# Substitutions in a nanobody designed against endoribonuclease YbeY

The site on this Patescibacteria YbeY posed a mixed chemical problem. Its strands and adjoining helix placed hydrophobic side chains beside acidic and basic ones, so a binder had to cover nonpolar surface without stranding charges. All structures and binding changes below were computed by prediction, and none was measured in the laboratory.

Target: MISIEVMNLTKQKIAEKDVMLTIKKIIKKLRQKKGFSFLKTVDLSIAFIGEGEMKKINKKYRKINKPTDELSFLLSKTKTKLSGEILLCPTIINQKNYSLLTTHYSLKLNYLLAHAFLHLCGFDHKTNKQYKVMEKIAKKLY

Starting nanobody, the first working design: QVQLQESGGGLVQAGGSLRLSCAASGSKLIVMDAGWYRQAPGKQREFVAISEAFDTKYAGSVKGRFTISRDNAKNTVYLQMNSLEPEDTAVYYCNVEKFSKQYWGQGTQVTVSA

Backbone model:
């Protein structure tokens, strides 16, 4: 029971079908791991938004007056259900390197989808240790 | 597209209470401003209350009597209206702003008799 909604509110071309397939693959792989029983039912919204709109939201919810590449909002997490929303800004994604061997947009997007979803699951990367744990898991998801 | 459905309106005597509900579909409420406006006969639509990320705001005429709240899990916003007066008689509209677009419900009639 995976319900995913993808919206593109920008003028940039987004391969929404590929986004849908990638996030479903990430969720299915995580479901197979111990400690992820809350992924039995997933209700997720993914929206691509412009730089100006991302700046407004980032200021409102994080009090940071600049755009960012990704914001994740957890709606609910129970023993068997995860619900939330992921916001992505293609303009900012295009500008960032993410320490990848390539600047190819689809690989940067897959990286972000994995990390954004892990954030919803309760992972954090405020420290180097947390970052390395999250990165190790993310590489196996896509 | 966000779709909004109001309910809970009706006829009530002065001093009474009503609870309005606005159920949203087509998008989640957690990243949007949601609120209520009203329009009395022959008047322009006026602001009543709004729920923002970290704050709520009320028109002066309803402050202390009306309370806006929301249940993001049910994708619903509420307006609890207490100590109703005949001047509160109006059609009440749910309004949501998400990604710089506004969405409106069809309205629900509230009639307060003396």
């Amino acid at each position: 029971m995976i319900s995913i909604e993808v919206m593109n509110l920008t003028k940039q071309k987004i391969a929404e079908k590929d986004v849908m397939l990638t996030i479903k693959k990430i969720i299915k792989k995580l479901r197979q791991k111990k400690g992820f029983s809350f992924l039995k039912t997933v209700d997720l919204s993914i929206a691509f938004i412009g730089e100006g709109e991302m700046k407004k939201i980032n200021k409102k919810y994080r009090k940071i007056n600049k755009p960012t590449d990704e914001l994740s909002f957890l709606l609910s997490k129970t023993k068997t259900k995860l619900s939330g929303e992921i916001l992505l800004c293609p303009t900012i994604i295009n500008q960032k390197n993410y320490s990848l061997l390539t600047t190819h947009y689809s690989l940067k997007l897959n990286y972000l989808l994995a990390h954004a979803f892990l954030h919803l699951c309760g992972f954090d990367h405020k420290t180097n240790k947390q970052y390395k744990v999250m990165e190790k898991i993310a590489k196996k998801l896509y | 597209q966000v779709q909004l459905q109001e309910s809970g309106g009706g006829l009530v005597q002065a001093g009474g209470s009503l609870r309005l509900s606005c159920a949203a579909s087509g998008s989640k409420l957690i990243v949007m401003d949601a609120g209520w406006y009203r329009q009395a006969p022959g008047k322009q639509r006026e602001f009543v209350a709004i729920s923002e990320a970290f704050d709520t705001k009320y028109a002066g005429s309803v402050k202390g009597r009306f309370t806006i709240s929301r249940d993001n899990a049910k994708n619903t916003v509420y307006l609890q209206m207490n100590s109703l007066e005949p001047e509160d008689t109006a059609v009440y509209y749910c309004n949501v702003e998400k990604f710089s677009k506004q969405y409106w419900g069809q309205g629900t009639q509230v009639t307060v008799s003396a």

Both chains were numbered sequentially, without an antibody numbering scheme.

## K28S+K98E

K28S+K98E likely disfavored complex formation relative to the starting design. Binder Lys28 (CDR1) and Lys98 (CDR3) had formed salt bridges with target Asp43 and Glu85, respectively. The mutant could not be placed reliably, perhaps because serine removed one positive charge and glutamate reversed the other.

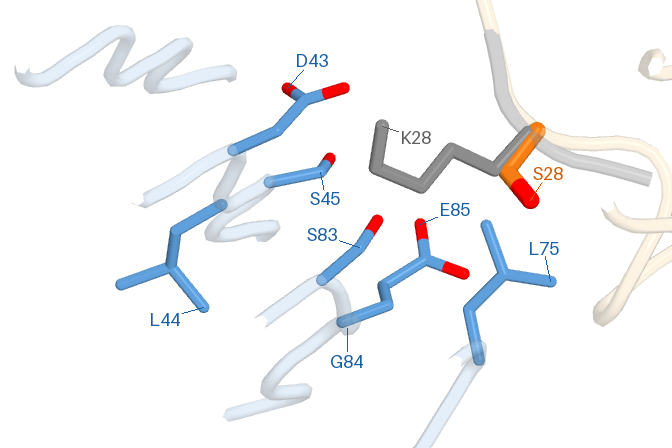
K28S overlaid on the earlier pose near target Asp43 and Ser45, with the old side chain gray, the new one orange and target residues blue. Here and below, any dashes link polar atoms that lie close in one sampled model; only those that persist from model to model count as bonds in the text.

## I30A+D33F

I30A+D33F gave a predicted looser binder than the working design, with no dependable pose. In CDR1, Ile30 had rested against target Phe73 and Leu75, and Asp33 had paired with target Lys60. Alanine offered less nonpolar surface, and phenylalanine no charge.

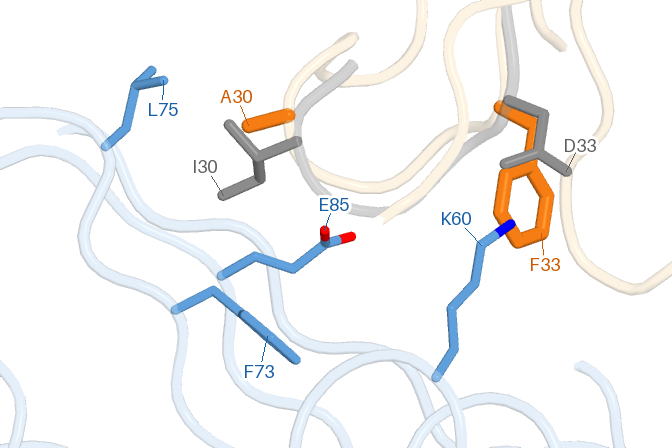
I30A+D33F overlaid on the earlier pose near target Lys60, Phe73 and Leu75.

## K98R+S100L

The K98R+S100L mutant performed worse than the working design in prediction, and its placement was uncertain. Arginine kept the charge facing target Glu85 but changed its geometry. Leucine lacked the hydroxyl of CDR3 Ser100, which had hydrogen-bonded to target Glu53 and Lys56.

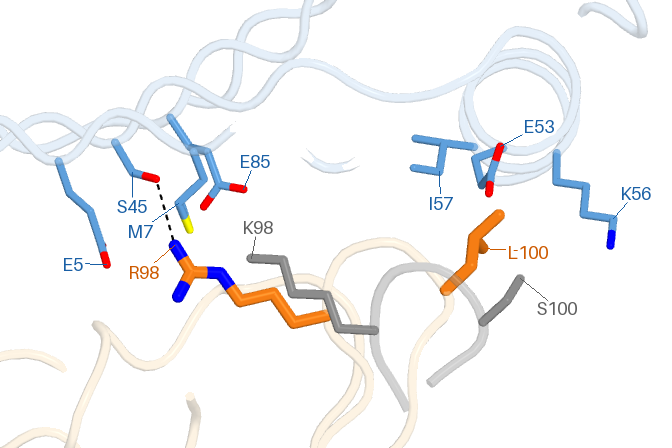
K98R+S100L near target Glu53, Lys56 and Glu85.

## G26K+S100T

After G26K+S100T, modelled affinity fell below that of the working design. CDR1 Gly26 had only grazed target Glu5. Lysine might have complemented that acid, and threonine preserved the hydroxyl at binder position 100, but no convincing pose emerged to explain the loss.

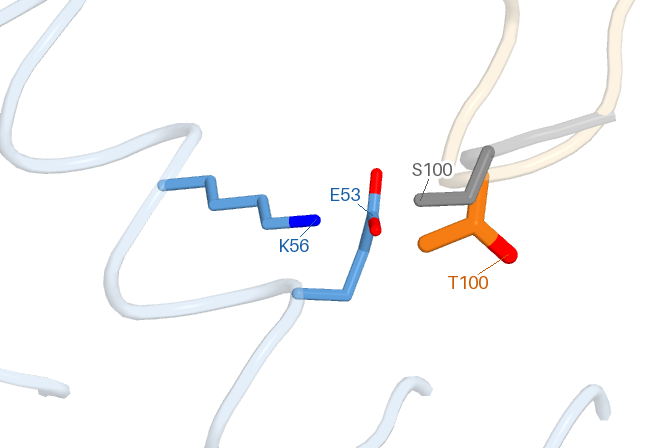
S100T near target Glu53 and Lys56.

## I30T+F99W

I30T+F99W likely disfavored complex formation, leaving the pose unresolved. CDR3 Phe99 had occupied a hydrophobic patch including target Leu9, Ala47, Ile49, Ile57 and Leu87. Tryptophan may have been too bulky there, or threonine too polar beside target Phe73.

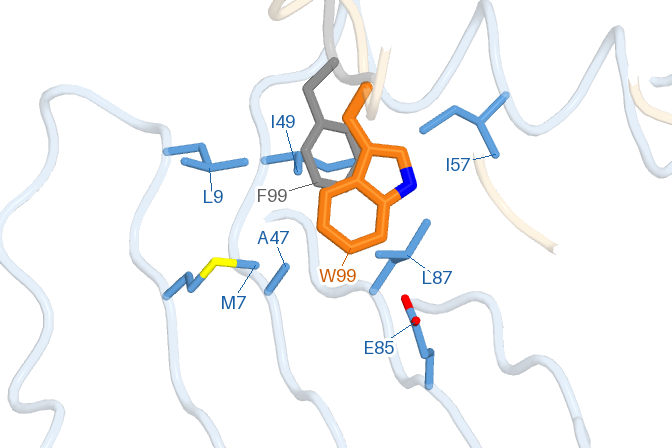
F99W near target Leu9, Ile49 and Leu87.

## E52Q+A53S+K98Y+F99S

E52Q+A53S+K98Y+F99S yielded a predicted weaker binder with no reliable placement. In CDR2, Glu52 had lacked a steady contact, while Ala53 had lain against target Lys60 and Tyr61. Losing both the Lys98 charge and the Phe99 ring from CDR3 seemed the likelier cause.

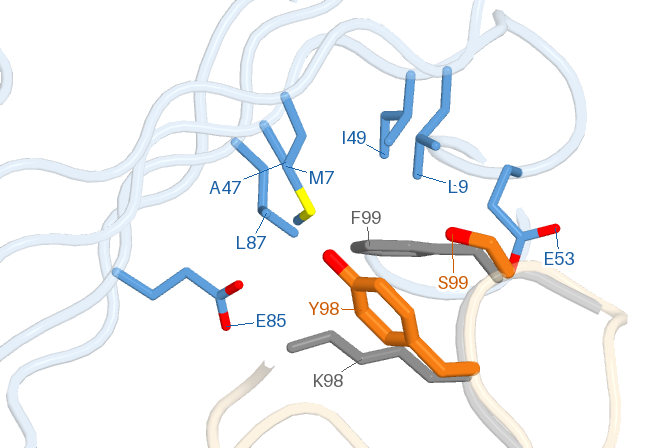
K98Y+F99S overlaid on the earlier pose near target Ile49, Glu85 and Leu87.

## D33P+F99I

Against the target, D33P+F99I was predicted to fare worse than the working design, and its pose was uncertain. Proline could not pair with target Lys60 and constrained the backbone. Isoleucine, although hydrophobic, may have covered the patch less fully than binder Phe99.

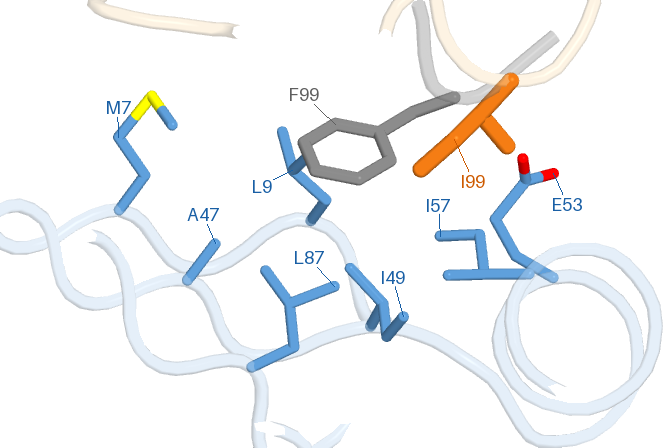
F99I near target Leu9, Ile49 and Ile57.

## A53G+F54L

After A53G+F54L, the binder showed a predicted gain in affinity and became the working design. In CDR2, Ala53 and Phe54 had both leaned on target Tyr61, whereas their smaller replacements only brushed that region. These lighter contacts did not explain the gain, though relief of crowding was possible.

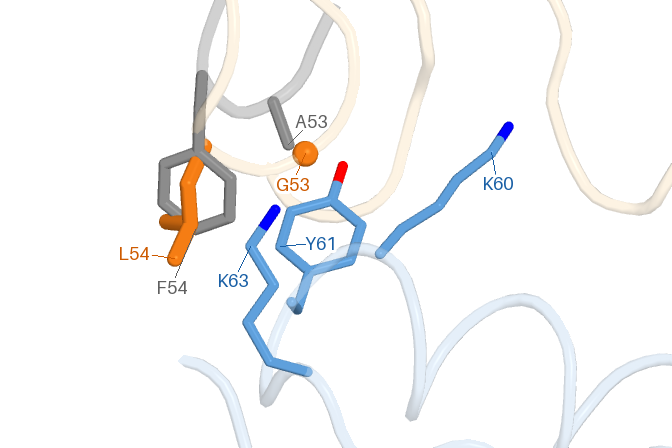
A53G+F54L near target Lys60, Tyr61 and Lys63.

## K28I+L29Y+I30V+K57R

K28I+L29Y+I30V+K57R likely favored complex formation, and all four substitutions were carried forward. Binder Ile28 traded the salt bridge for packing against target Asp43, Leu44 and Leu75. Binder Tyr29 grazed target Glu85, and CDR2 Arg57, like the lysine before it, made no steady contact. Binder Val30 and Val31 gained backbone hydrogen bonds to target Glu85, suggesting a better-seated CDR1, although no single substitution could be credited.

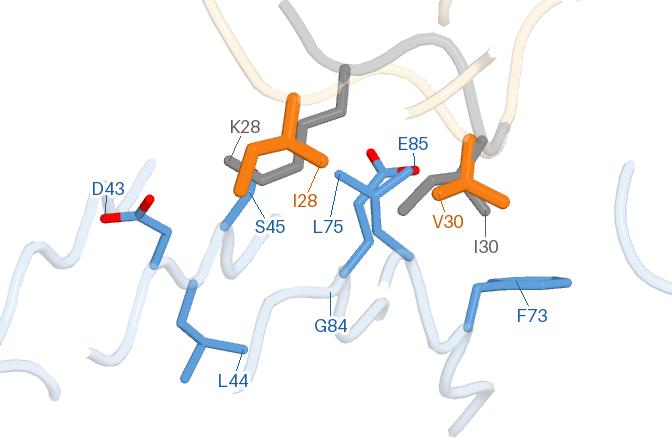
K28I+I30V near target Asp43, Leu75 and Glu85.

## S27G+K98L

S27G+K98L produced a far looser predicted binder than the working design. Glycine lost the hydrogen bond from CDR1 Ser27 to target Glu5, and leucine lost the salt bridge to target Glu85. Binder Val31 and Met32 also lost backbone hydrogen bonds to target Glu85 and Tyr61, respectively. New packing by binder Ile28 apparently could not compensate.

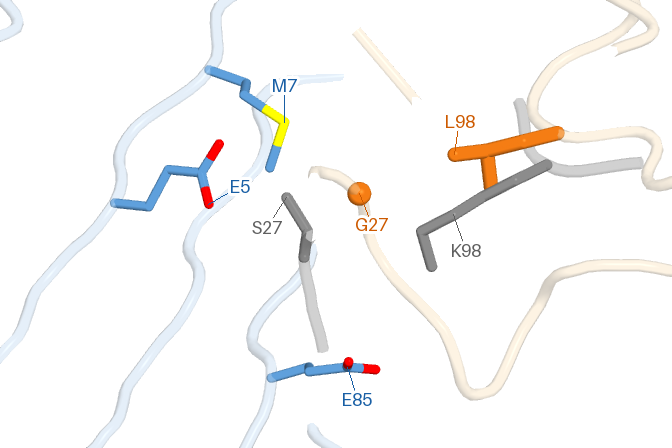
S27G+K98L near target Glu5, Met7 and Glu85.

## S27K+Y29P

The S27K+Y29P mutant performed far worse in prediction and had no trustworthy pose. Lysine replaced the serine bonded to target Glu5, while proline may have distorted CDR1 just ahead of its backbone hydrogen bonds.

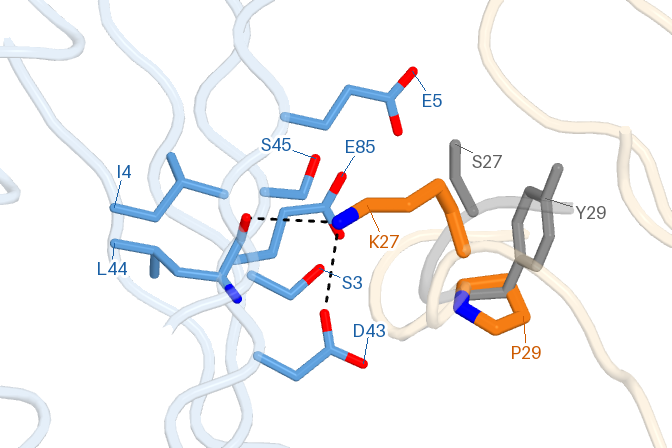
S27K+Y29P near target Glu5, Asp43 and Glu85.

## V31M+F99M

After V31M+F99M, predicted affinity dropped sharply and the pose became uncertain. Binder Val31 had nestled among target Ile57, Tyr61, Phe73, Glu85 and Leu87, sharing Ile57 and Leu87 with binder Phe99. Flexible methionines probably matched this surface less well than a compact branch and a flat ring.

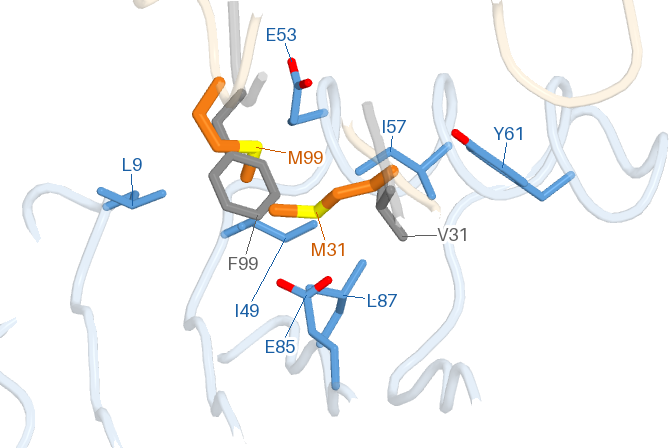
V31M+F99M near target Ile57, Tyr61 and Leu87.

## I28Y+S100A

I28Y+S100A likely disfavored complex formation. Binder Tyr28 still reached target Leu75 but no longer Asp43 or Leu44. Alanine gave up the hydrogen bond to target Glu53, and neighboring binder Phe99 lost contact with target Ile57, suggesting that the serine had helped position it.

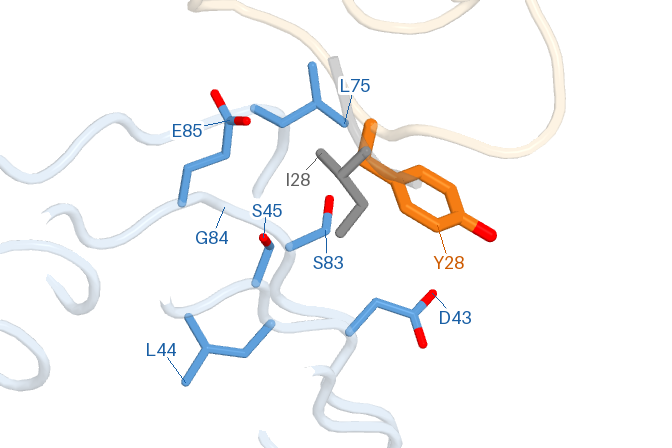
I28Y near target Asp43, Leu44 and Leu75.

## V30I+V31I

V30I+V31I gave a predicted looser binder than the working design. Each side chain grew by one carbon, yet binder residue 30 lost its backbone hydrogen bond to target Tyr61, and residue 31 its packing on target Ile57. The space apparently suited the smaller pair.

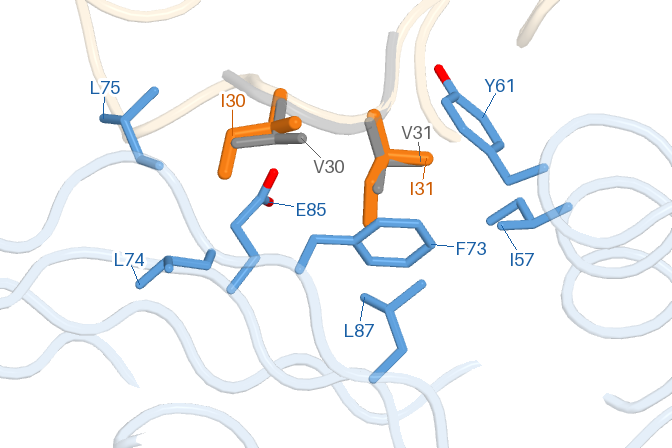
V30I+V31I near target Ile57, Tyr61 and Phe73.

## I28K+L54G

Against the target, I28K+L54G was computed to perform worse than the working design. Binder Lys28 recovered the salt bridge with target Asp43 but gave up the isoleucine's packing, and Gly54 made no steady contact. Backbone hydrogen bonds from CDR1 to target Glu85 and Tyr61 were also lost, plausibly outweighing the restored charge pair.

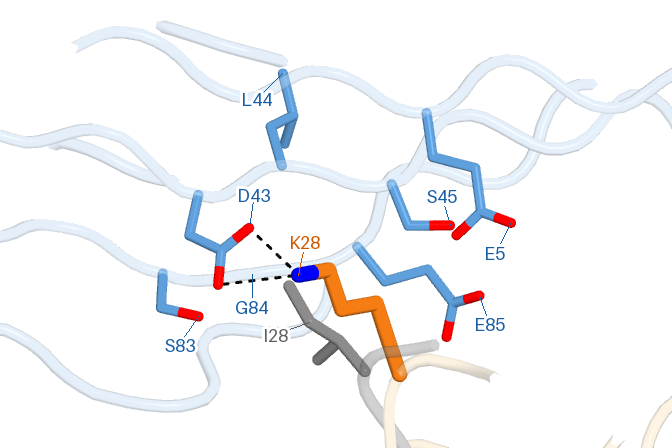
I28K near target Asp43, Leu44 and Glu85.

## S27Q+M32Y

After S27Q+M32Y, the binder showed a large predicted gain in affinity and became the working design. The longer Gln27 hydrogen-bonded to target Asp43 instead of Glu5 and lay against target Leu75. Binder Tyr32 kept the backbone hydrogen bond to target Tyr61, which gained another from framework Arg70. Binder Tyr29 now also hydrogen-bonded to target Asp43. Either substitution could have driven this rearrangement.

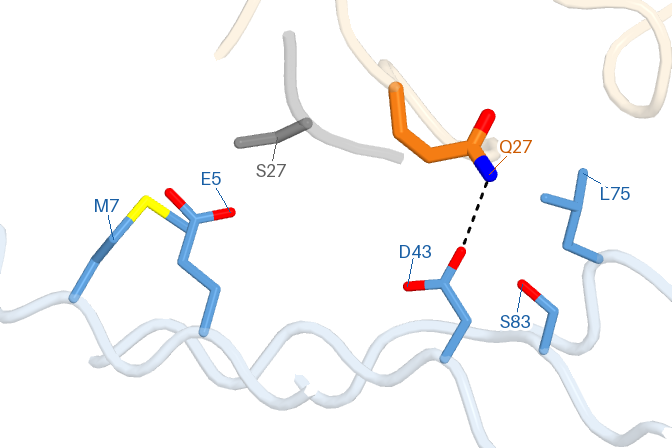
S27Q near target Glu5, Asp43 and Leu75.

## Y29E+V30Q+G53M+F99Y

Y29E+V30Q+G53M+F99Y likely disfavored complex formation strongly, and no credible pose remained. Glutamate brought negative charge where binder Tyr29 had met target Asp43 and Glu85. Binder Gln30 and Tyr99 introduced polar groups at hydrophobic contacts, and Met53 added bulk near target Lys60 and Tyr61. Any of these could have contributed.

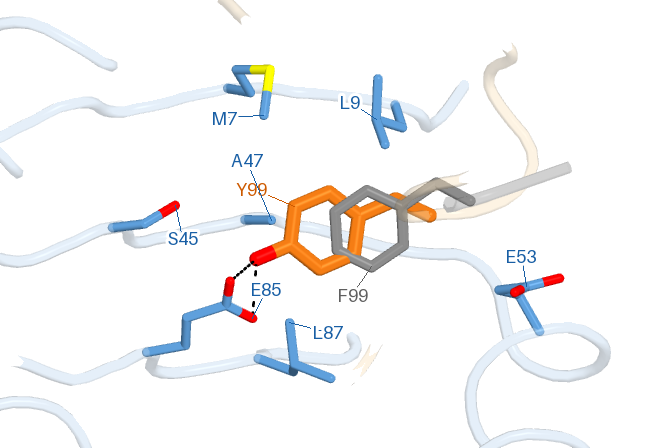
F99Y near target Leu9, Ala47 and Leu87.

## Final design and site preferences

The best design combined A53G+F54L, K28I+L29Y+I30V+K57R and S27Q+M32Y. It was predicted to bind far better than the start, with a confidently modelled interface.

Final nanobody: QVQLQESGGGLVQAGGSLRLSCAASGQIYVVYDAGWYRQAPGKQREFVAISEGLDTRYAGSVKGRFTISRDNAKNTVYLQMNSLEPEDTAVYYCNVEKFSKQYWGQGTQVTVSA

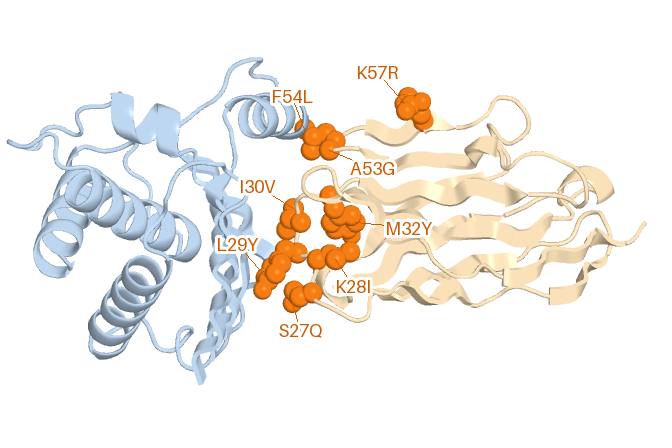
The final complex, with the target pale blue, the binder pale orange and side chains differing from the start as orange spheres.

The predictions favored an interface carried mainly by CDR1 and CDR3, although substitutions were always combined and individual preferences remained inferences. At its hydrophobic center, binder Phe99 covered the patch around target Ile49 and Leu87. Compact valines at binder positions 30 and 31 packed on target Phe73, with their backbones bonded to target Glu85.

Around this center, the predictions favored complementary polar groups: binder Gln27 and Tyr29 for target Asp43, Lys98 for target Glu85, Ser100 for target Glu53, and Asp33 and Asp55 for target Lys60 and Lys63. Target Tyr61 was held by binder Leu54, Arg70 and the backbones of Val30 and Tyr32.

The changes to avoid, judging from the disfavored mutants, were replacing binder Phe99, Lys98, Ser100 or Asp33, enlarging the valines, putting proline in CDR1, and placing acids against the target's acidic strands.